Q: The target is a nonstructural protein from Microviridae, or possibly one domain of it, with this sequence: MRLGVFTVRDEKVGLFLPPFYARNKGEAIRSFADAARNKDHNFAKYPEDFTLYELGTFDDETSTFELPIPARVASVSEVMPDIS

The starting design is a 94-residue minibinder: DEELREILEELRDLNVLLIIFENEDVSDPEGRENDREILEEFFEQYPRIERKARRLMREESEDGEDEEIRERIQRIMEMMQRILVRFRAKLESQ

Modelled complex:
């Protein structure tokens, strides 16, 4: 199985957080949005500062990574738009 | 108020579905199957949420007293319209 490899960039400081795995991009987006809903999480506190990136894949049969140039997926403000 | 909070949560879920759809790559068969599932969910949920919002708008209009709540419902419906426009745009680009 190929796992997706993702990270979140802290745009204020210009650093990427430790990467995480997801089965696919949709699962990563849902997990990212869940974190953004948690009012105690930094994503909720600073929604303009965090952006989800896709780094590549990990193959669990060969233990190999494919890590192209990181691709921007969505920001916290895009998954949690300000409504009311 | 509890119903409004529920609608907001459902709208946030719908928006996440839009973001997933906009990020899908349909060049392979797995991507196309994922899109079919997304389409089914979106067209099931969008009208349900819209009906709840319209019903709540009617109820608040009849009572006439809480302008803030009416304005919040109006913003929800405007957001739903923007989501639909973006969803259709992605669908038509394929």
């Amino acid at each position: 199985m190929r796992l997706g490899v993702f990270t979140v960039r802290d745009e204020k400081v210009g650093l990427f957080l430790p990467p995480f795995y997801a089965r696919n991009k949709g699962e990563a987006i849902r997990s990212f949005a869940d974190a953004a809903r948690n009012k105690d999480h930094n994503f909720a506190k600073y929604p303009e500062d965090f952006t989800l990136y896709e780094l590549g894949t990990f193959d669990d049969e060969t233990s190999t990574f494919e890590l192209p140039i990181p691709a921007r997926v969505a920001s916290v403000s895009e998954v949690m738009p300000d409504i009311s | 108020d509890e119903e409004l909070r529920e609608i907001l949560e459902e709208l946030r879920d719908l928006n996440v579905l839009l973001i997933i759809f906009e990020n899908e790559d349909v060049s392979d068969p797995e991507g196309r199957e994922n899109d079919r599932e997304i389409l089914e969910e979106f067209f099931e949920q969008y009208p349900r949420i819209e009906r709840k919002a319209r019903r709540l708008m009617r109820e608040e209009s009849e009572d006439g007293e809480d302008e803030e709540i009416r304005e919040r419902i109006q913003r929800i419906m405007e957001m739903m319209q923007r989501i639909l426009v973006r969803f259709r745009a992605k669908l038509e680009s394929q």

Where do they meet?

A: The binder's first and third helices face a target site that includes a helical stretch from Lys25 to Arg37, the helical Glu78 and Val79, and a loop from Met80 to Ser84. Every structure and effect described here is computed, and none is measured.

Q: In the binder, Ile19 rests against target Ile29, Glu78 and Val79, and Ile20 against Gly26, Ile29 and Arg30. Is a mutant with isoleucine 19 to leucine and isoleucine 20 to valine likely to harm binding?

A: No, it is predicted to be neutral. Leu19 loses Ile29 and binder Asn23 loses a hydrogen bond, but Val20 keeps its partners and binder Val16 gains target Ala33. Similar hydrophobic side chains seem tolerated. The starting design remains the parent sequence, which changes only when a mutant improves on it.

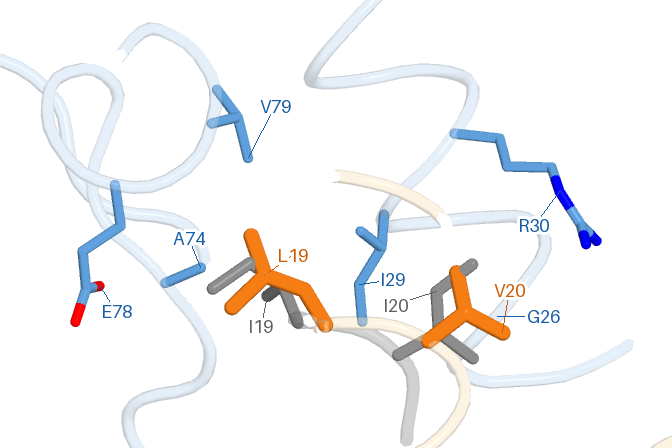
Isoleucine 19 to leucine and isoleucine 20 to valine near target Ile29, Arg30 and Val79, with old side chains gray, new ones orange and target residues blue. Dashes in these pictures mark polar contacts in a single prediction; the text counts only contacts that most of the models share.

Q: Binder Glu9 grazes target Arg37, while Asn15 hydrogen-bonds to the Glu78 backbone and touches Pro81. With glutamate 9 to glycine and asparagine 15 to lysine, is binding more or less avid?

A: Far less avid, by prediction, with no reliable placement on the target. Glycine may weaken the helix, and lysine may be too long for asparagine's backbone bond.

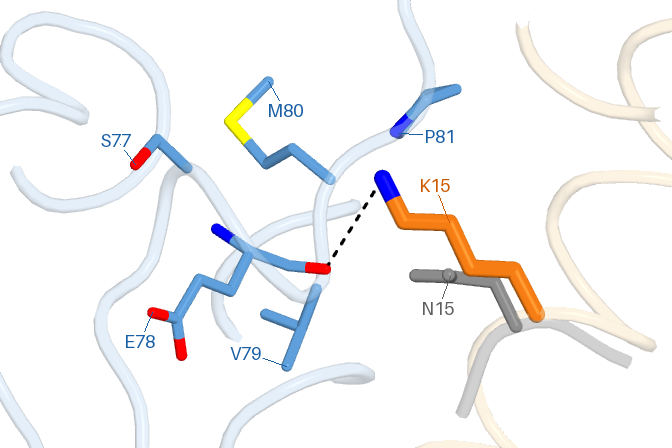
Asparagine 15 to lysine near target Glu78 and Pro81.

Q: Binder Arg12 touches target Met80, and Met79 lies against Pro81 and Ile83. With arginine 12 to phenylalanine and methionine 79 to arginine, does the mutant hold on as well?

A: No, its modelled hold is much weaker. Phe12 adds Pro81, but Arg79 leaves both partners for the Glu78 backbone, and binder Leu11 loses Ile83. Despite new contacts elsewhere, a charge may suit this hydrophobic patch poorly.

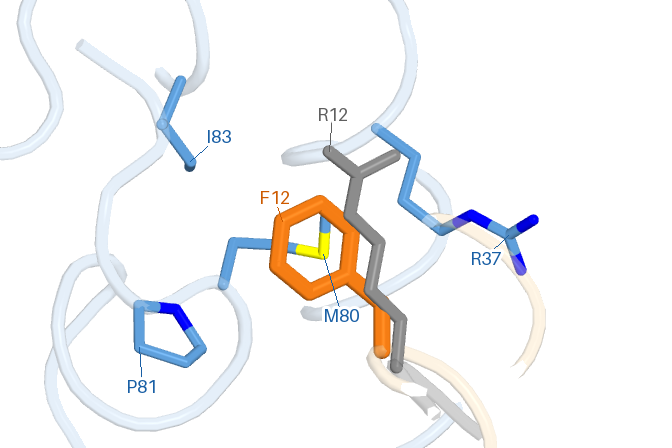
Arginine 12 to phenylalanine near target Met80 and Pro81.

Q: Beside Asn15 and its backbone bond, binder Val16 skims target Ile29, Arg30, Ala33 and Val79. Should I expect a boost from asparagine 15 to arginine with valine 16 to isoleucine?

A: No, expect a steep decline, with no dependable pose. A long, positive residue at 15 again looks suspect, though Ile16 could also crowd the interface.

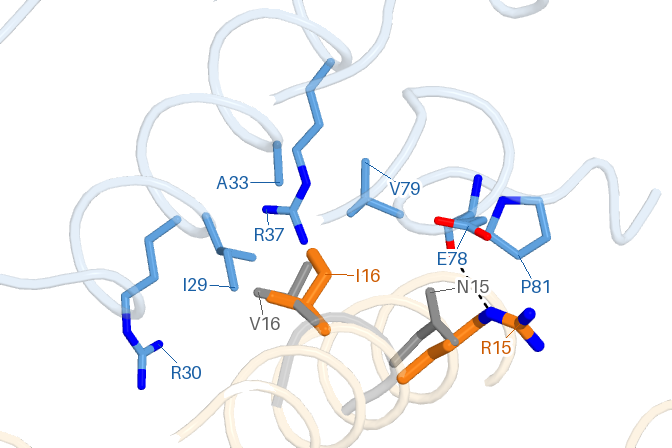
Asparagine 15 to arginine and valine 16 to isoleucine near target Ala33, Glu78 and Val79.

Q: Binder Leu11 packs against target Ile83, and Glu41 brushes Arg30. Is leucine 11 to asparagine with glutamate 41 to aspartate a gain-of-binding mutant?

A: No, it is predicted to lose binding. Asp41 still brushes Arg30, but Asn11 makes no lasting contact, plausibly because a polar amide is a poor partner for isoleucine.

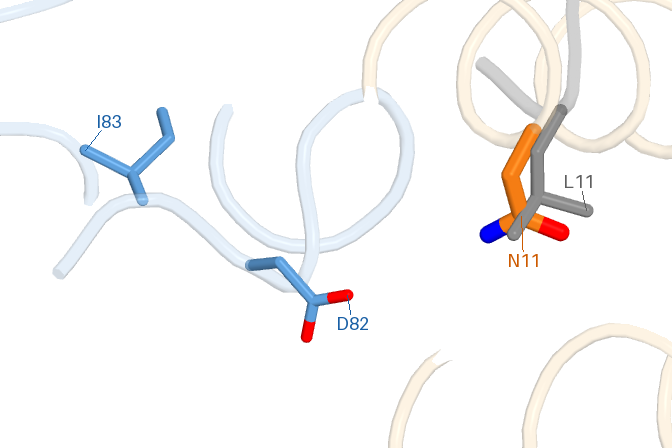
Leucine 11 to asparagine near target Asp82 and Ile83.

Q: Binder Arg12 touches target Met80, and Asp13 forms a salt bridge with Arg37. Is arginine 12 to tyrosine with aspartate 13 to leucine likely to be harmful?

A: No, likely neutral. Leu13 gives up the bridge, while Tyr12 spreads across Met80, Pro81 and Ile83. The ring's extra packing may offset the lost charge pair.

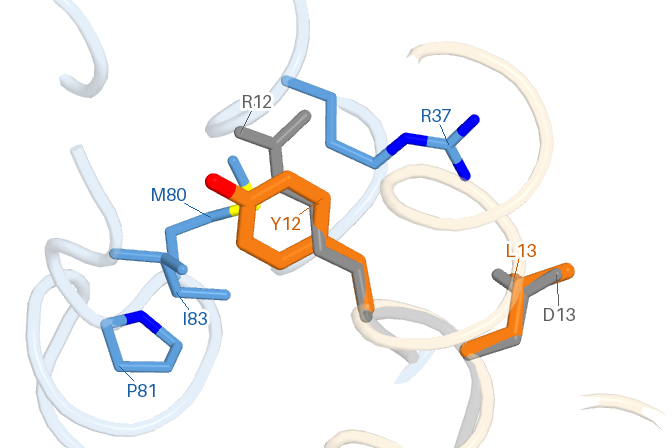
Arginine 12 to tyrosine and aspartate 13 to leucine near target Arg37, Met80 and Pro81.

Q: Binder Leu39 has no lasting target contact, and Arg72 just reaches target Ser84. How avidly does leucine 39 to valine with arginine 72 to isoleucine bind?

A: About as avidly as the parent sequence, by prediction. Neither new residue engages the target, though binder Arg75 settles against Ile83. Both positions appear peripheral.

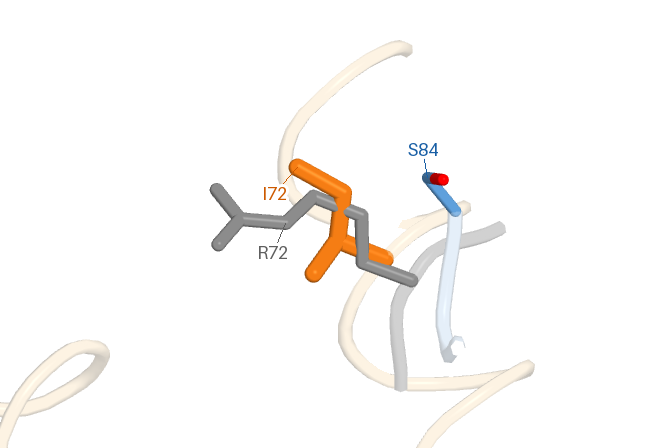
Arginine 72 to isoleucine near target Ser84.

Q: Binder Leu11 touches target Ile83, while Asn23 packs against Lys25 and Ile29 and makes a backbone hydrogen bond with Lys25. Does leucine 11 to lysine with asparagine 23 to aspartate hold on as well?

A: No, the predicted hold is far poorer, and the pose is uncertain. Both mutations put charge beside a target isoleucine, so either could be responsible.

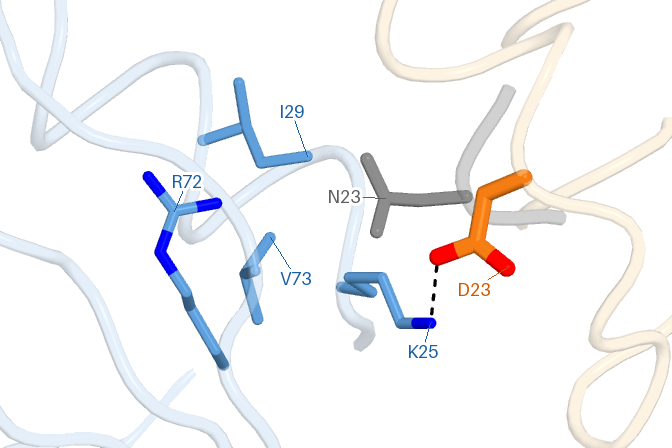
Asparagine 23 to aspartate near target Lys25 and Ile29.

Q: Binder Ile76, unlike Leu11 on target Ile83, has no steady partner. Should I expect a boost from leucine 11 to valine with isoleucine 76 to leucine?

A: Yes, a boost is likely. Val11 keeps Ile83 and Leu76 now reaches it too, so two helices seem to enclose that hydrophobic side chain more fully. Both mutations enter the parent sequence.

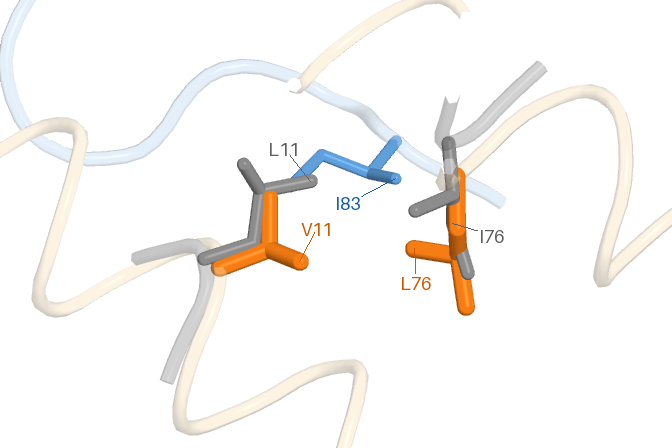
Leucine 11 to valine and isoleucine 76 to leucine around target Ile83.

Q: In this parent sequence, binder Asp13 and Glu41 form salt bridges with target Arg37 and Arg30, respectively. Does aspartate 13 to valine with glutamate 41 to glutamine gain binding?

A: No, a loss is predicted. Val13 has no steady contact and Gln41 only grazes Arg30. Removing both bridges without new packing probably explains it.

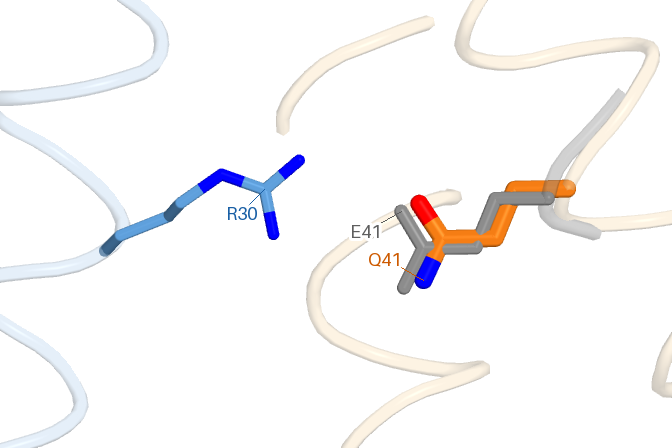
Glutamate 41 to glutamine near target Arg30.

Q: Binder Arg75 skims target Ile83 and Ser84, and Met79 packs against Pro81 and Ile83. Is arginine 75 to lysine with methionine 79 to leucine likely to be harmful?

A: No, likely beneficial. Lys75 lies against Ile83, Leu79 keeps only Pro81, and binder Arg12 gains a hydrogen bond to the Pro81 backbone. The target loop may seat better, though neither mutation can be credited alone. Both join the parent sequence.

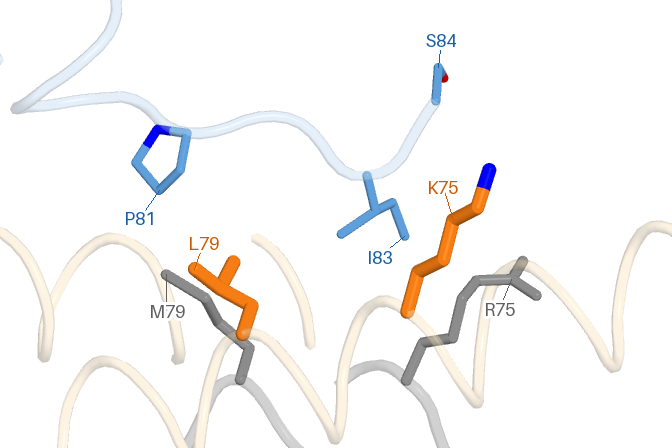
Arginine 75 to lysine and methionine 79 to leucine near target Pro81 and Ile83.

Q: Binder Arg72 now brushes target Ile83, where Lys75 packs. Does arginine 72 to proline with lysine 75 to asparagine bind more or less avidly?

A: About equally avidly, as modelled. Pro72 stays marginal, and Asn75 hydrogen-bonds to the Ile83 backbone, perhaps making up for the lost packing.

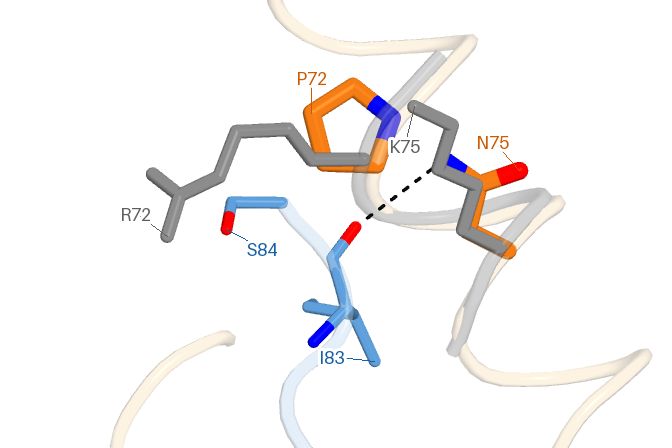
Arginine 72 to proline and lysine 75 to asparagine near target Ile83 and Ser84.

Q: Binder Asn15 now bonds to the backbone of both target Glu78 and Val79, and Leu17 grazes Arg30. Does asparagine 15 to serine with leucine 17 to tryptophan hold on as well?

A: No, it is predicted to hold less well. Ser15 still touches Pro81 but loses the bonds, probably being too short. Trp17 finds no partner, and binder Glu9 loses its backbone bond with Arg37.

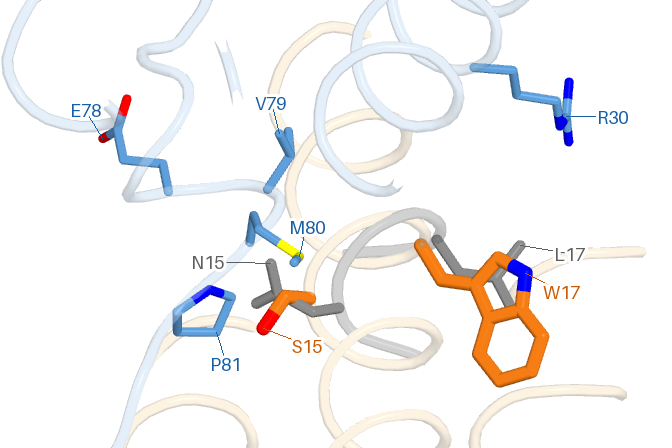
Asparagine 15 to serine and leucine 17 to tryptophan near target Arg30, Glu78 and Val79.

Q: Binder Asp13 pairs with target Arg37, and Lys75 rests on Ile83. Should I expect a boost from aspartate 13 to tyrosine with lysine 75 to histidine?

A: No, expect a decline. His75 keeps Ile83, but Tyr13 has no steady contact, and binder Glu9's backbone bond with Arg37 goes too. Uncompensated losses at Arg37 are the likely cause.

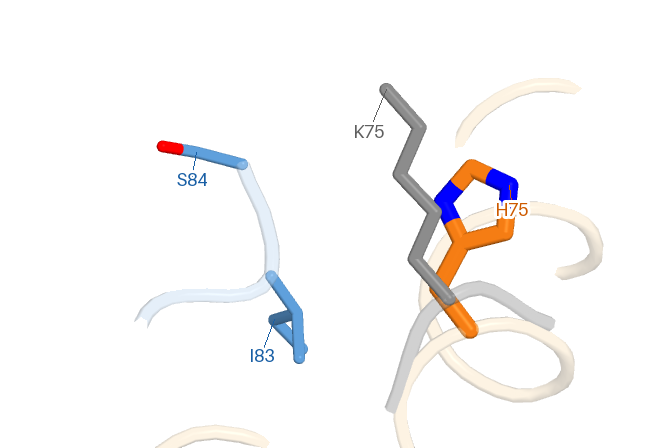
Lysine 75 to histidine near target Ile83 and Ser84.

Q: Binder Asn23 sits against target Lys25 and Ile29, and Leu76 against Ile83. Does asparagine 23 to alanine with leucine 76 back to isoleucine gain binding?

A: No, computed binding falls. Ile76 still touches Ile83, while Ala23 keeps its backbone bond but loses its packing, presumably by being too small. Hydrogen bonds also shift, with those to the target's Val79 and Pro81 backbone lost.

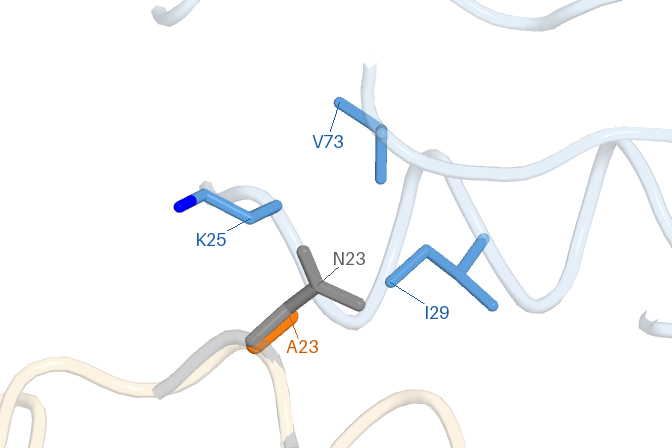
Asparagine 23 to alanine near target Lys25 and Ile29.

Q: Binder Arg12 touches target Met80 and Pro81 and bonds to the Pro81 backbone, while Ile19 contacts Ile29 and Val79. Is arginine 12 to tyrosine with isoleucine 19 to lysine likely to be harmful?

A: Yes, likely harmful. Tyr12 preserves arginine's contacts, which points toward Lys19. It trades hydrophobic packing for a salt bridge with Glu78, apparently a poor exchange.

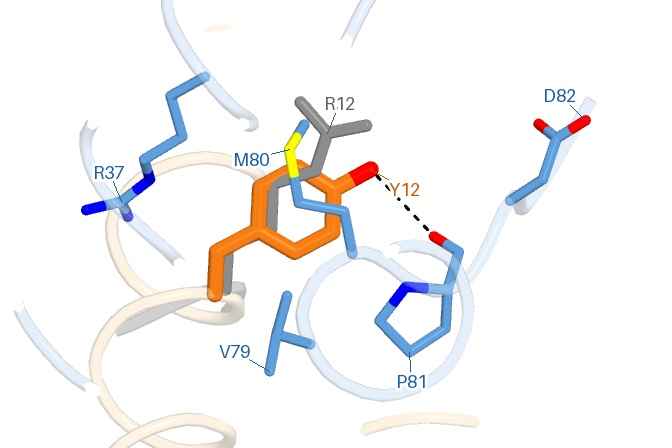
Arginine 12 to tyrosine near target Met80 and Pro81.

Q: Binder Ile19 contacts target Ile29 and Val79, and Leu39 has no steady partner. How avidly does isoleucine 19 to valine with leucine 39 to valine bind?

A: The predicted avidity is about unchanged. Val39 stays out of the interface and Val19 keeps both partners, suggesting that hydrophobicity matters more than exact size at 19.

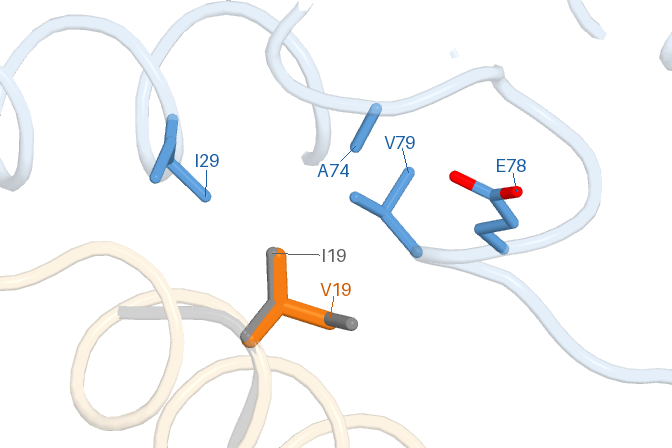
Isoleucine 19 to valine near target Ile29 and Val79.

Q: Binder Leu76 packs against target Ile83, and Leu79 against Pro81. Does leucine 76 to phenylalanine with leucine 79 to proline hold on as well?

A: No, its predicted hold is far weaker. Phe76 shifts to Pro81 and Asp82, Pro79 loses contact, and binder Leu8 loses Ile83. Proline probably distorts the helix, and the bulky ring may displace the target loop.

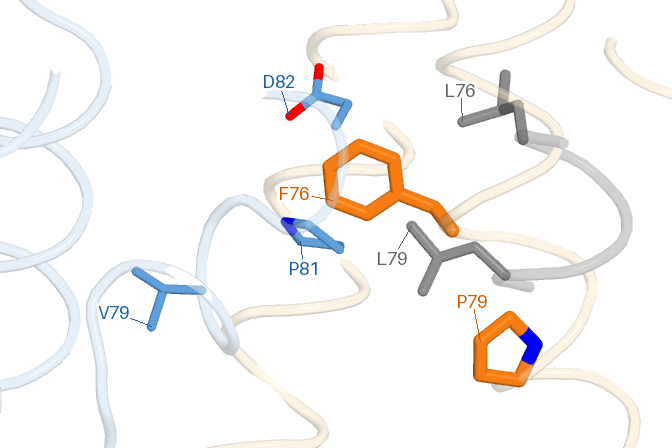
Leucine 76 to phenylalanine and leucine 79 to proline near target Pro81 and Asp82, with the old binder laid onto the new pose.

Q: Which design comes out best?

A: The one carrying leucine 11 to valine, arginine 75 to lysine, isoleucine 76 to leucine and methionine 79 to leucine. It has a confidently modelled interface and is predicted to bind far better than the start: DEELREILEEVRDLNVLLIIFENEDVSDPEGRENDREILEEFFEQYPRIERKARRLMREESEDGEDEEIRERIQKLMELMQRILVRFRAKLESQ

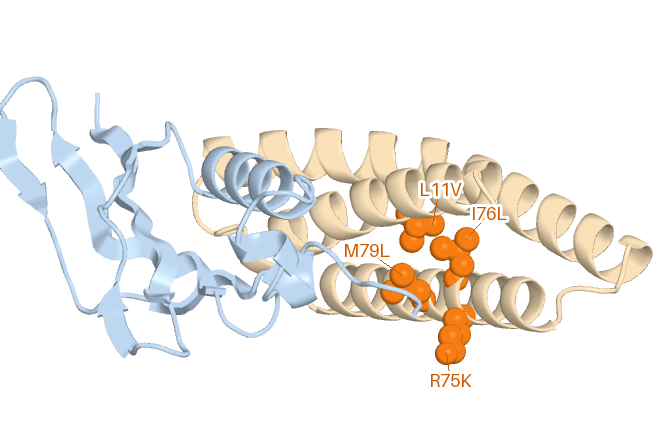
The final complex, with the target pale blue, the binder pale orange and side chains that differ from the start as orange spheres.

Q: What does this target want from a binder?

A: The predictions favor aliphatic packing around target Pro81 and Ile83, from binder Leu4, Leu8, Leu76, Leu79 and the stem of Lys75, with a hydrophobic residue at 11. They also favor aliphatic residues at binder 19 and 20, against target Ile29 and its neighbors, with Asn23 alongside.

Among the binder's polar contacts, they favor Asn15 bonding to the target's Glu78 and Val79 backbone, arginine or tyrosine at 12 against Met80 and Pro81, and acids at 9 and 13 facing Arg37, although new packing may compensate for losing Asp13.

They disfavor positive charge at binder 11, 15, 19 or 79, proline at 79, and giving up salt bridges for nothing in return. Because the mutations come in pairs, each single-position preference remains an inference.